Mutations in an antibody Fv modelled against a SnoaL-like domain-containing protein

The target was a SnoaL-like domain-containing protein: MTQHLTIAQTYLAAWNEEDNERRRHLVGQAWAENTRYVDPLMQGEGQQGIAAMIEAARQKFPGYRFVLAGTPDGHGNFTRFSWRLISPDGDDVAGGTDVVSLNTEGRIDNVVGFLDGAVS

The starting Fv, numbered sequentially along each chain, was: VH: QVQLVQSGAEVKKPGASVKVSCKASGYNFNLYSIHWVRQAPGQGLEWVGWIFMIFRRKFYAQKFRGRVTMTRDTSISTAYMELSRLRSDDTAVYYCARVDLLNFLGSDILDPWGRGTLVTVSS VL: QAVLTQPPSVSGAPGQRVTISCTGSSSNNFDSQPVHWYQQLPGTAPKLLIYENNKRPSGVPDRFSGSKSGTSASLAITGLQAEDEADYYCQSDEDSSNGVVFGGGTQLTVL

Backbone model:
């Protein structure tokens, strides 16, 4: 399993975790304390901010799942991967690409997300 | 300047269908959802449903399920609401309204509204 | 379908203060939901007046204010003017669904 695949899977596991306490634990283990997230719709700062952001997003899309699309890649401390959003009925309803960076301790310290069809 | 421009008034017979359009300008159409709200003559506002453009997700009020369809064409920044099997009590002004992205993770705030489309259903 | 309760009408003289209530129930989680207010002038579309209980969009005079406590929200209009004669609607999210719910509307008459 490549380093980039492991990072992408760890990242998406937190987004797919339905239990708020378990998700806070996953974020606490894999994210840096000073982590930041931004995409066209939302942003979050710190482990608590990331966990709260994901919780709020999941309330908007109950039962939806993020599925890895294609092969993650990257260079240096950056990993890029694409994903699809799947409804409870199995429909593919959205997609995007995230760029994740790790700090020197191997923890997620920055994420920039891009949504398919979001033209600025 | 954000604008929602709706199609013109329609007169329909019972049993027919109507499709109202809402053309958006001045913002990134794909990142916002559109709500449809109707107002019968002399009555209050009644929520019909919403469509979220980028997530291709729709949600209809229970009263309208089975009769309403909400679609969009992102190439022309236009949302549509189609109501079928029209009855006389479907006579109303139908508004489209945008949800403000500043509160994506919060509750839905409707700003701005279109001017409305009068649909009259009479035999 | 849930409905937020508003008085059907209120009235006041120019310069006076009026309030319009908006009441939900704890069964639809109204206590934890922000409330938004819309003004509808005669013959026009609704316009956002107050959002998130007490915030004013740009262009709305500060004589319009909002508050919320528990199951009740309130819109206050001070320094009442003839142009304030309109219908006023409250709105929140409906917790049991992904939709929204409006109040029944309040007709404000300026005497």
């Amino acid at each position: 399993m490549t380093q980039h695949l492991t990072i992408a899977q760890t990242y998406l596991a937190a987004w797919n975790e339905e239990d708020n306490e378990r998700r806070r634990h996953l974020v606490g283990q894999a994210w840096a304390e000073n982590t930041r997230y931004v995409d066209p719709l939302m942003q979050g700062e710190g482990q608590q901010g990331i966990a709260a952001m994901i919780e709020a997003a999941r309330q908007k899309f109950p039962g939806y799942r993020f599925v890895l699309a294609g092969t993650p890649d990257g260079h240096g401390n950056f990993t890029r991967f694409s994903w699809r959003l799947i409804s409870p009925d199995g429909d593919d309803v959205a997609g995007g690409t995230d760029v994740v960076s790790l700090n020197t301790e191997g923890r997620i310290d920055n994420v920039v997300g891009f949504l398919d069809g979001a033209v600025s | 300047q954000v604008q929602l421009v709706q199609s013109g008034a329609e007169v329909k017979k019972p049993g027919a269908s109507v499709k109202v359009s809402c053309k958006a300008s001045g913002y990134n159409f794909n990142l916002y959802s559109i709500h449809w709200v109707r107002q019968a003559p002399g009555q209050g506002l009644e929520w019909v449903g919403w469509i979220f453009m980028i997530f291709r997700r729709k949600f209809y009020a229970q009263k309208f399920r089975g009769r309403v369809t909400m679609t969009r064409d992102t190439s022309i920044s236009t949302a549509y609401m189609e109501l079928s099997r029209l009855r006389s009590d479907d006579t109303a002004v139908y508004y489209c309204a945008r949800v403000d992205l500043l509160n994506f993770l919060g509750s839905d705030i409707l700003d701005p509204w279109g001017r409305g489309t009068l649909v009259t259903v009479s035999s | 379908q849930a409905v937020l309760t508003q008085p059907p009408s209120v009235s006041g003289a120019p310069g006076q203060r009026v309030t319009i209530s908006c009441t939900g129930s704890s069964s639809n989680n109204f206590d934890s939901q922000p409330v938004h207010w819309y003004q509808q002038l005669p013959g026009t579309a609704p316009k956002l007046l107050i959002y998130e209980n007490n915030k004013r969009p740009s262009g709305v005079p500060d004589r319009f204010s909002g508050s919320k406590s528990g199951t009740s929200a309130s819109l206050a209009i001070t320094g009442l003017q003839a142009e304030d004669e309109a219908d006023y609607y409250c709105q929140s999210d409906e917790d049991s669904s992904n939709g929204v719910v409006f109040g029944g509307g309040t007709q404000l008459t300026v005497l």

All structures and binding changes described here were predicted by computation, not measured in experiments.

Design 1 changed heavy-chain phenylalanine 104 to isoleucine, heavy-chain leucine 105 to glycine and light-chain proline 34 to tyrosine. Predicted affinity was far lower than for the starting Fv, the initial reference. There, Phe104 had packed against target Leu41 and Met42, and Leu105 against target Met42, Met53, Ala56 and Ala57, while Pro34 had no stable contact. The variant could not be placed reliably, leaving its contacts unknown.

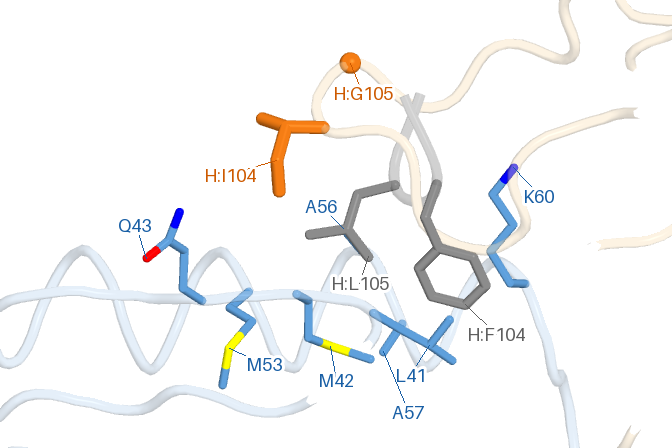
Heavy-chain Ile104 and Gly105 overlaid on the reference pose near target Leu41, Met42 and Met53, with old side chains gray, new ones orange and target residues blue. These views use one predicted model apiece and draw its polar contacts as dashes; only those that persist from model to model count as bonds in the text.

Design 2 mutated heavy-chain phenylalanine 104 and leucine 105 to proline, and light-chain glutamine 33 to threonine. Computed binding went down sharply, and no dependable pose emerged. Gln33 had lacked steady contacts, so distortion of CDR-H3 by consecutive prolines was a plausible cause.

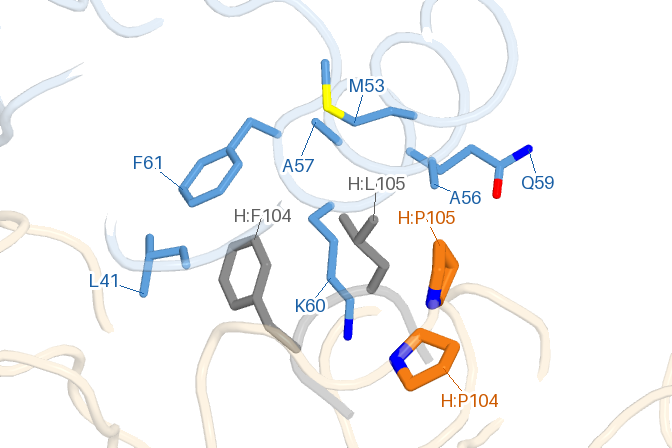
Heavy-chain Pro104 and Pro105 overlaid on the reference pose near target Leu41, Ala57 and Lys60.

In design 3, heavy-chain leucine 31 to lysine and phenylalanine 104 to asparagine were together expected to hurt greatly. Leu31, in CDR-H1, had rested against target Pro40, Leu41 and Ala118. The new geometry was uncertain, but polar groups may have suited these nonpolar contacts poorly.

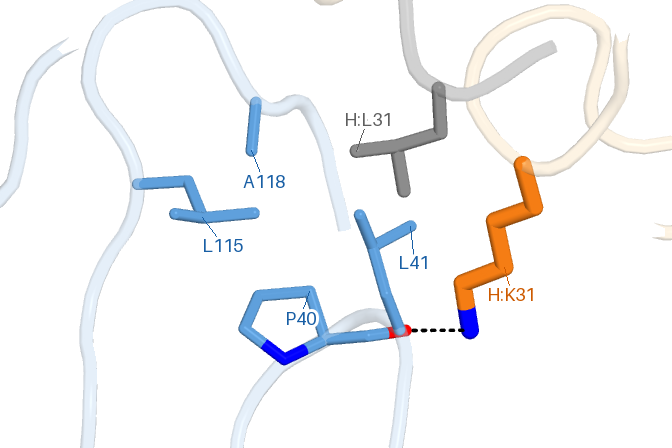
Heavy-chain leucine 31 to lysine, with target Pro40, Leu41 and Ala118.

Design 4 combined heavy-chain arginine 56 to lysine, leucine 101 to isoleucine and leucine 105 to methionine. Predicted affinity was lower. Arg56 had grazed target Val93, and Leu101 had packed against target Leu41. Without a trustworthy pose, the cost of these conservative mutations went unexplained.

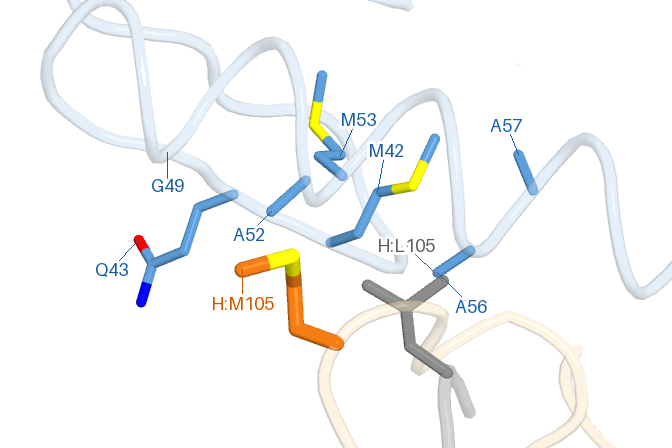
Heavy-chain leucine 105 to methionine, with target Met42, Met53 and Ala56.

Design 5 changed heavy-chain arginine 56 and leucine 105 to tyrosine, and computed binding fell steeply. Tyrosine may have been too bulky for Leu105's place against the target helix, although the variant's placement was unresolved.

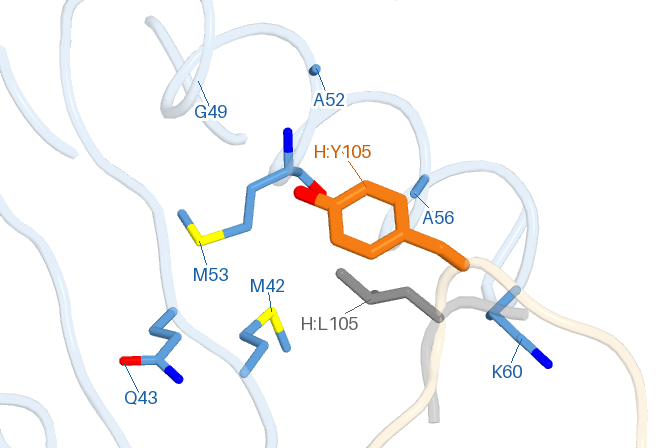
Heavy-chain Tyr105 overlaid on the reference pose near target Met42, Met53 and Ala56.

Design 6 changed heavy-chain arginine 57 to valine, leucine 102 to phenylalanine and leucine 105 to glycine. Predicted affinity was far higher, and this became the reference. Leu102 had made no steady contact, whereas Phe102 packed against target Leu41, Met42, Ala57, Lys60 and Phe61, a largely nonpolar patch suited to an aromatic ring. In CDR-H2, Val57 gave up arginine's hydrogen bonds to target Tyr64 and the Lys60 backbone, but kept the packing against target Phe61 and Tyr64 and added Val93.

The pose also shifted. Heavy-chain Gly105 made no stable contact and Phe104 lost target Leu41 and Lys60, while heavy-chain Phe52, Ile54 and Phe55 gained packing. Phe102 appeared to take over part of Leu105's surface, which might explain why glycine was tolerated here although design 1 fared poorly. No mutation was tested alone.

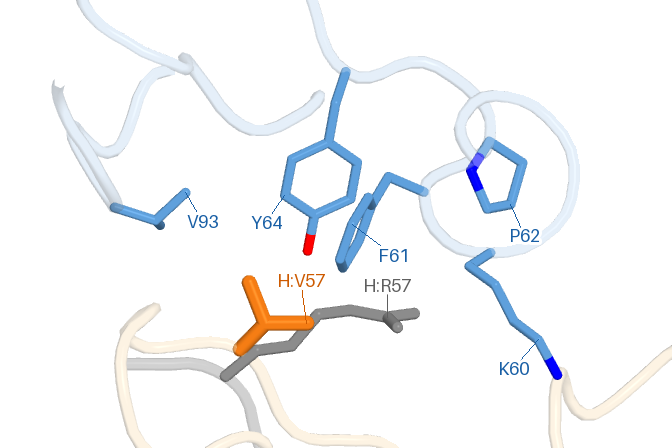
Heavy-chain arginine 57 to valine, with target Phe61, Tyr64 and Val93.

Design 7 mutated heavy-chain phenylalanine 102 to methionine and aspartate 108 to glycine. Computed binding went far down. Met102 only brushed target Leu41, and Gly108 lost the salt bridge to target Lys60. New hydrogen bonds from heavy-chain Asn103 to the target backbone apparently did not compensate.

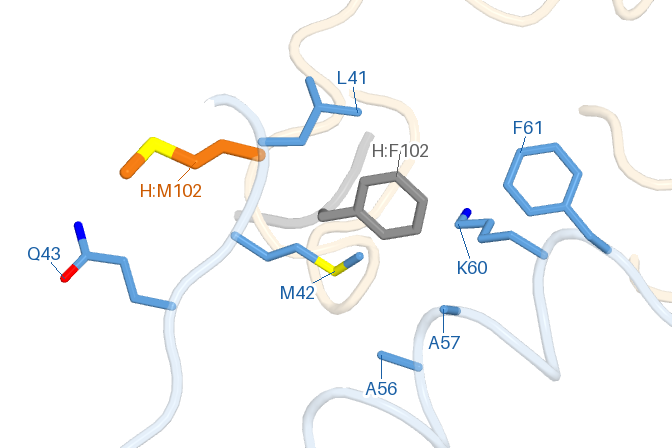
Heavy-chain phenylalanine 102 to methionine, with target Leu41, Met42 and Phe61.

In design 8, heavy-chain arginine 56 to glutamate, phenylalanine 59 to glutamate and leucine 101 to isoleucine were expected to hurt. In the reference, Arg56 hydrogen-bonded to the backbone of target Asp92 and Val93, and Phe59 grazed target Lys60 and Tyr64. Neither glutamate held a contact, and target Asp92 may have repelled Glu56. Ile101 kept target Lys60 but lost Phe61.

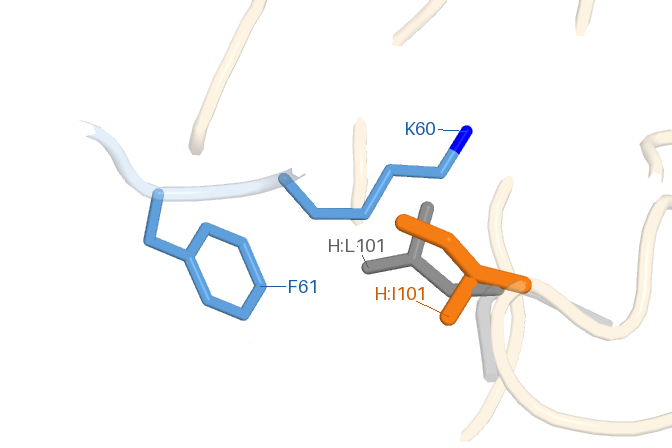
Heavy-chain leucine 101 to isoleucine, with target Lys60 and Phe61.

Design 9 paired heavy-chain leucine 31 to glutamine with light-chain aspartate 93 to methionine. Predicted affinity was lower. Gln31 still lay against target Leu41 but exchanged packing on target Pro40 for a hydrogen bond to its backbone. Uncharged Met93 lost aspartate's salt bridge to target Lys60 and gained no firm contact in return, which may have contributed.

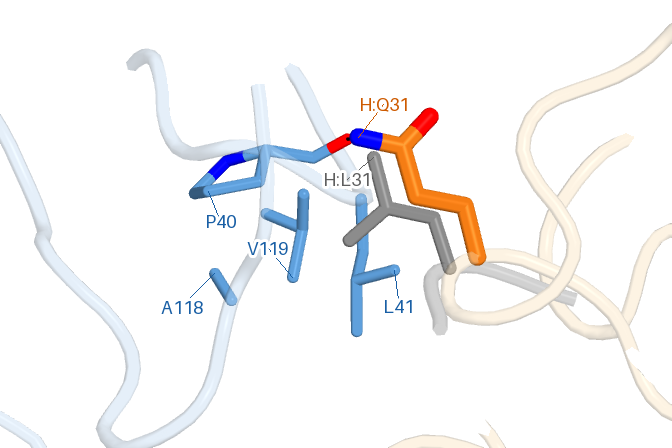
Heavy-chain leucine 31 to glutamine, with target Pro40 and Leu41.

Design 10 changed heavy-chain isoleucine 54 to glutamate, heavy-chain phenylalanine 55 to methionine and light-chain aspartate 93 to glutamate. Computed binding dropped sharply. Ile54 had covered target Leu115, Gly117 and Ala118, and Phe55 had nestled among target Leu41, Phe61, Leu85, Ala94 and Leu115. Adding a charge and removing a ring probably disrupted this hydrophobic cluster, though no reliable pose confirmed it.

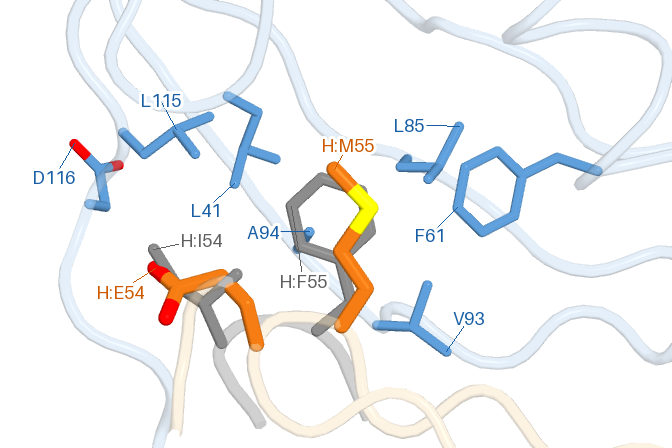
Heavy-chain isoleucine 54 to glutamate and phenylalanine 55 to methionine, with target Phe61, Leu85 and Leu115.

In design 11, heavy-chain asparagine 30 to leucine, heavy-chain isoleucine 54 to leucine and light-chain aspartate 93 to tyrosine were expected to help, and all entered the reference. Leu54 preserved isoleucine's contacts. Tyr93 traded the salt bridge for packing against target Gln59, and heavy-chain Phe59 gained target Pro62. Heavy-chain positions 28 and 30 lost hydrogen bonds to the target backbone, so the new packing may have outweighed the polar losses.

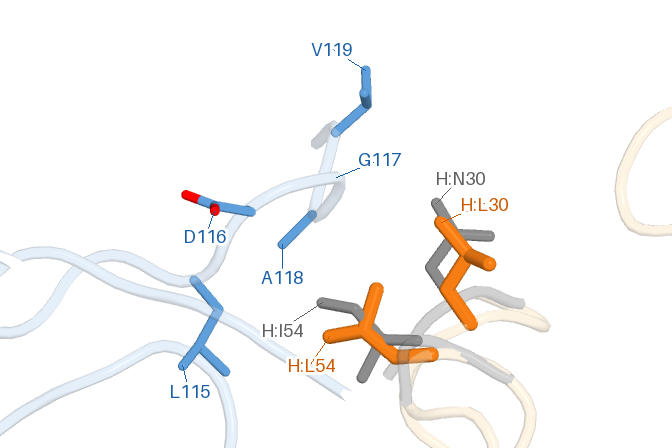
Heavy-chain isoleucine 54 and asparagine 30 to leucine, with target Leu115, Gly117 and Ala118.

Design 12 mutated heavy-chain phenylalanine 55 to tryptophan and phenylalanine 102 to glutamate. Predicted affinity was much lower. Trp55 retained its predecessor's contacts except target Leu41, whereas Glu102 merely skimmed target Leu41 and Gln43. As in design 7, losing the ring at 102 was a likely cause, though tryptophan's effect could not be separated.

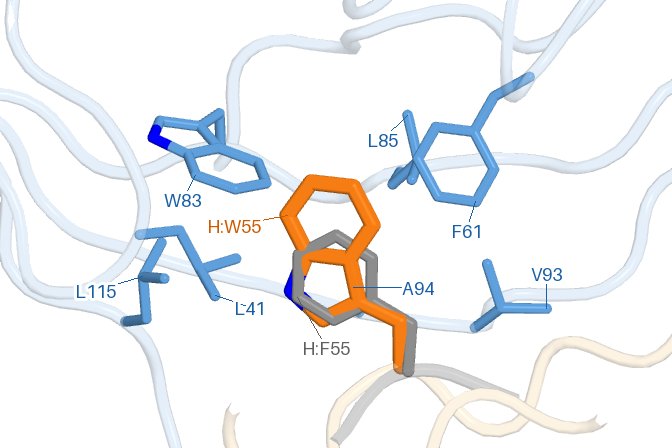
Heavy-chain phenylalanine 55 to tryptophan, with target Leu41, Phe61 and Leu85.

Design 13 changed heavy-chain arginine 56 to tyrosine and phenylalanine 104 to leucine. Computed binding was essentially unchanged, and the reference stood. Tyr56 lost target Asp92 and Val93, and Leu104 lost target Met42, suggesting that neither original side chain was essential in this pose. Heavy-chain Asn28 regained a hydrogen bond to target Val119.

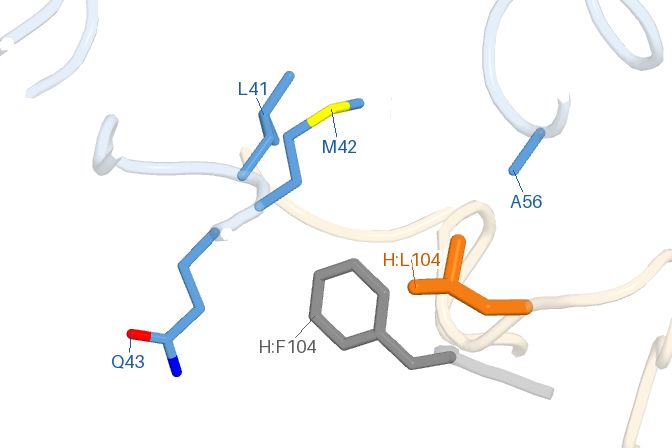
Heavy-chain phenylalanine 104 to leucine, with target Met42 and Ala56.

Design 14 combined heavy-chain phenylalanine 104 to histidine with light-chain aspartate 95 to histidine. Computed binding went up, and both mutations were kept. His104 let go of target Met42, but His95 packed against target Gln59, which aspartate had only grazed. The backbone of heavy-chain Gly106 also hydrogen-bonded to that glutamine, so the gain plausibly arose there.

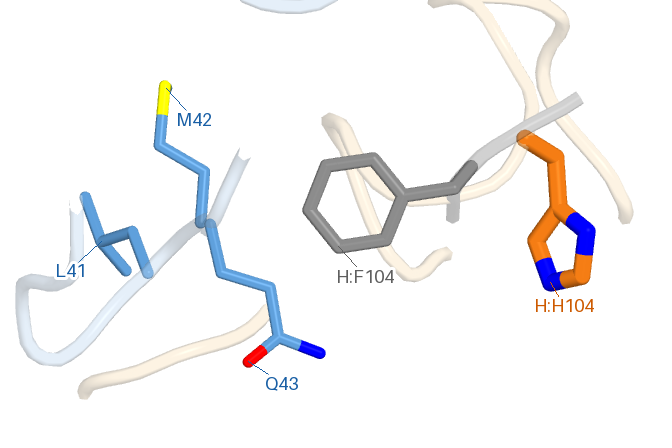
Heavy-chain phenylalanine 104 to histidine, with target Leu41, Met42 and Gln43.

Design 14 was the best overall, with a confidently modelled interface and far higher predicted affinity than the start. It carried heavy-chain Leu30, Leu54, Val57, Phe102, His104 and Gly105, and light-chain Tyr93 and His95: VH: QVQLVQSGAEVKKPGASVKVSCKASGYNFLLYSIHWVRQAPGQGLEWVGWIFMLFRVKFYAQKFRGRVTMTRDTSISTAYMELSRLRSDDTAVYYCARVDLFNHGGSDILDPWGRGTLVTVSS VL: QAVLTQPPSVSGAPGQRVTISCTGSSSNNFDSQPVHWYQQLPGTAPKLLIYENNKRPSGVPDRFSGSKSGTSASLAITGLQAEDEADYYCQSYEHSSNGVVFGGGTQLTVL

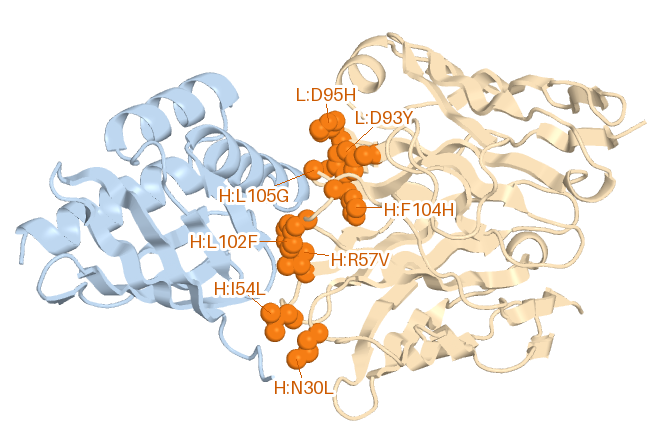
The final complex, with the target pale blue, the Fv pale orange and side chains that differ from the start as orange spheres.

Overall, the predictions favored hydrophobic coverage around target Leu41, Phe61 and Leu115, carried by phenylalanines at heavy-chain 55 and 102 and aliphatic residues at heavy-chain 31, 54, 57 and 101. At the polar edge, they favored keeping heavy-chain Asp108 paired with target Lys60 and placing rings at light-chain 93 and 95 against target Gln59. They disfavored designs with charges at heavy-chain 31, 54 or 102, methionine in place of either central phenylalanine, or prolines at heavy-chain 104 and 105. Because mutations always came in combination, each positional preference remained an inference.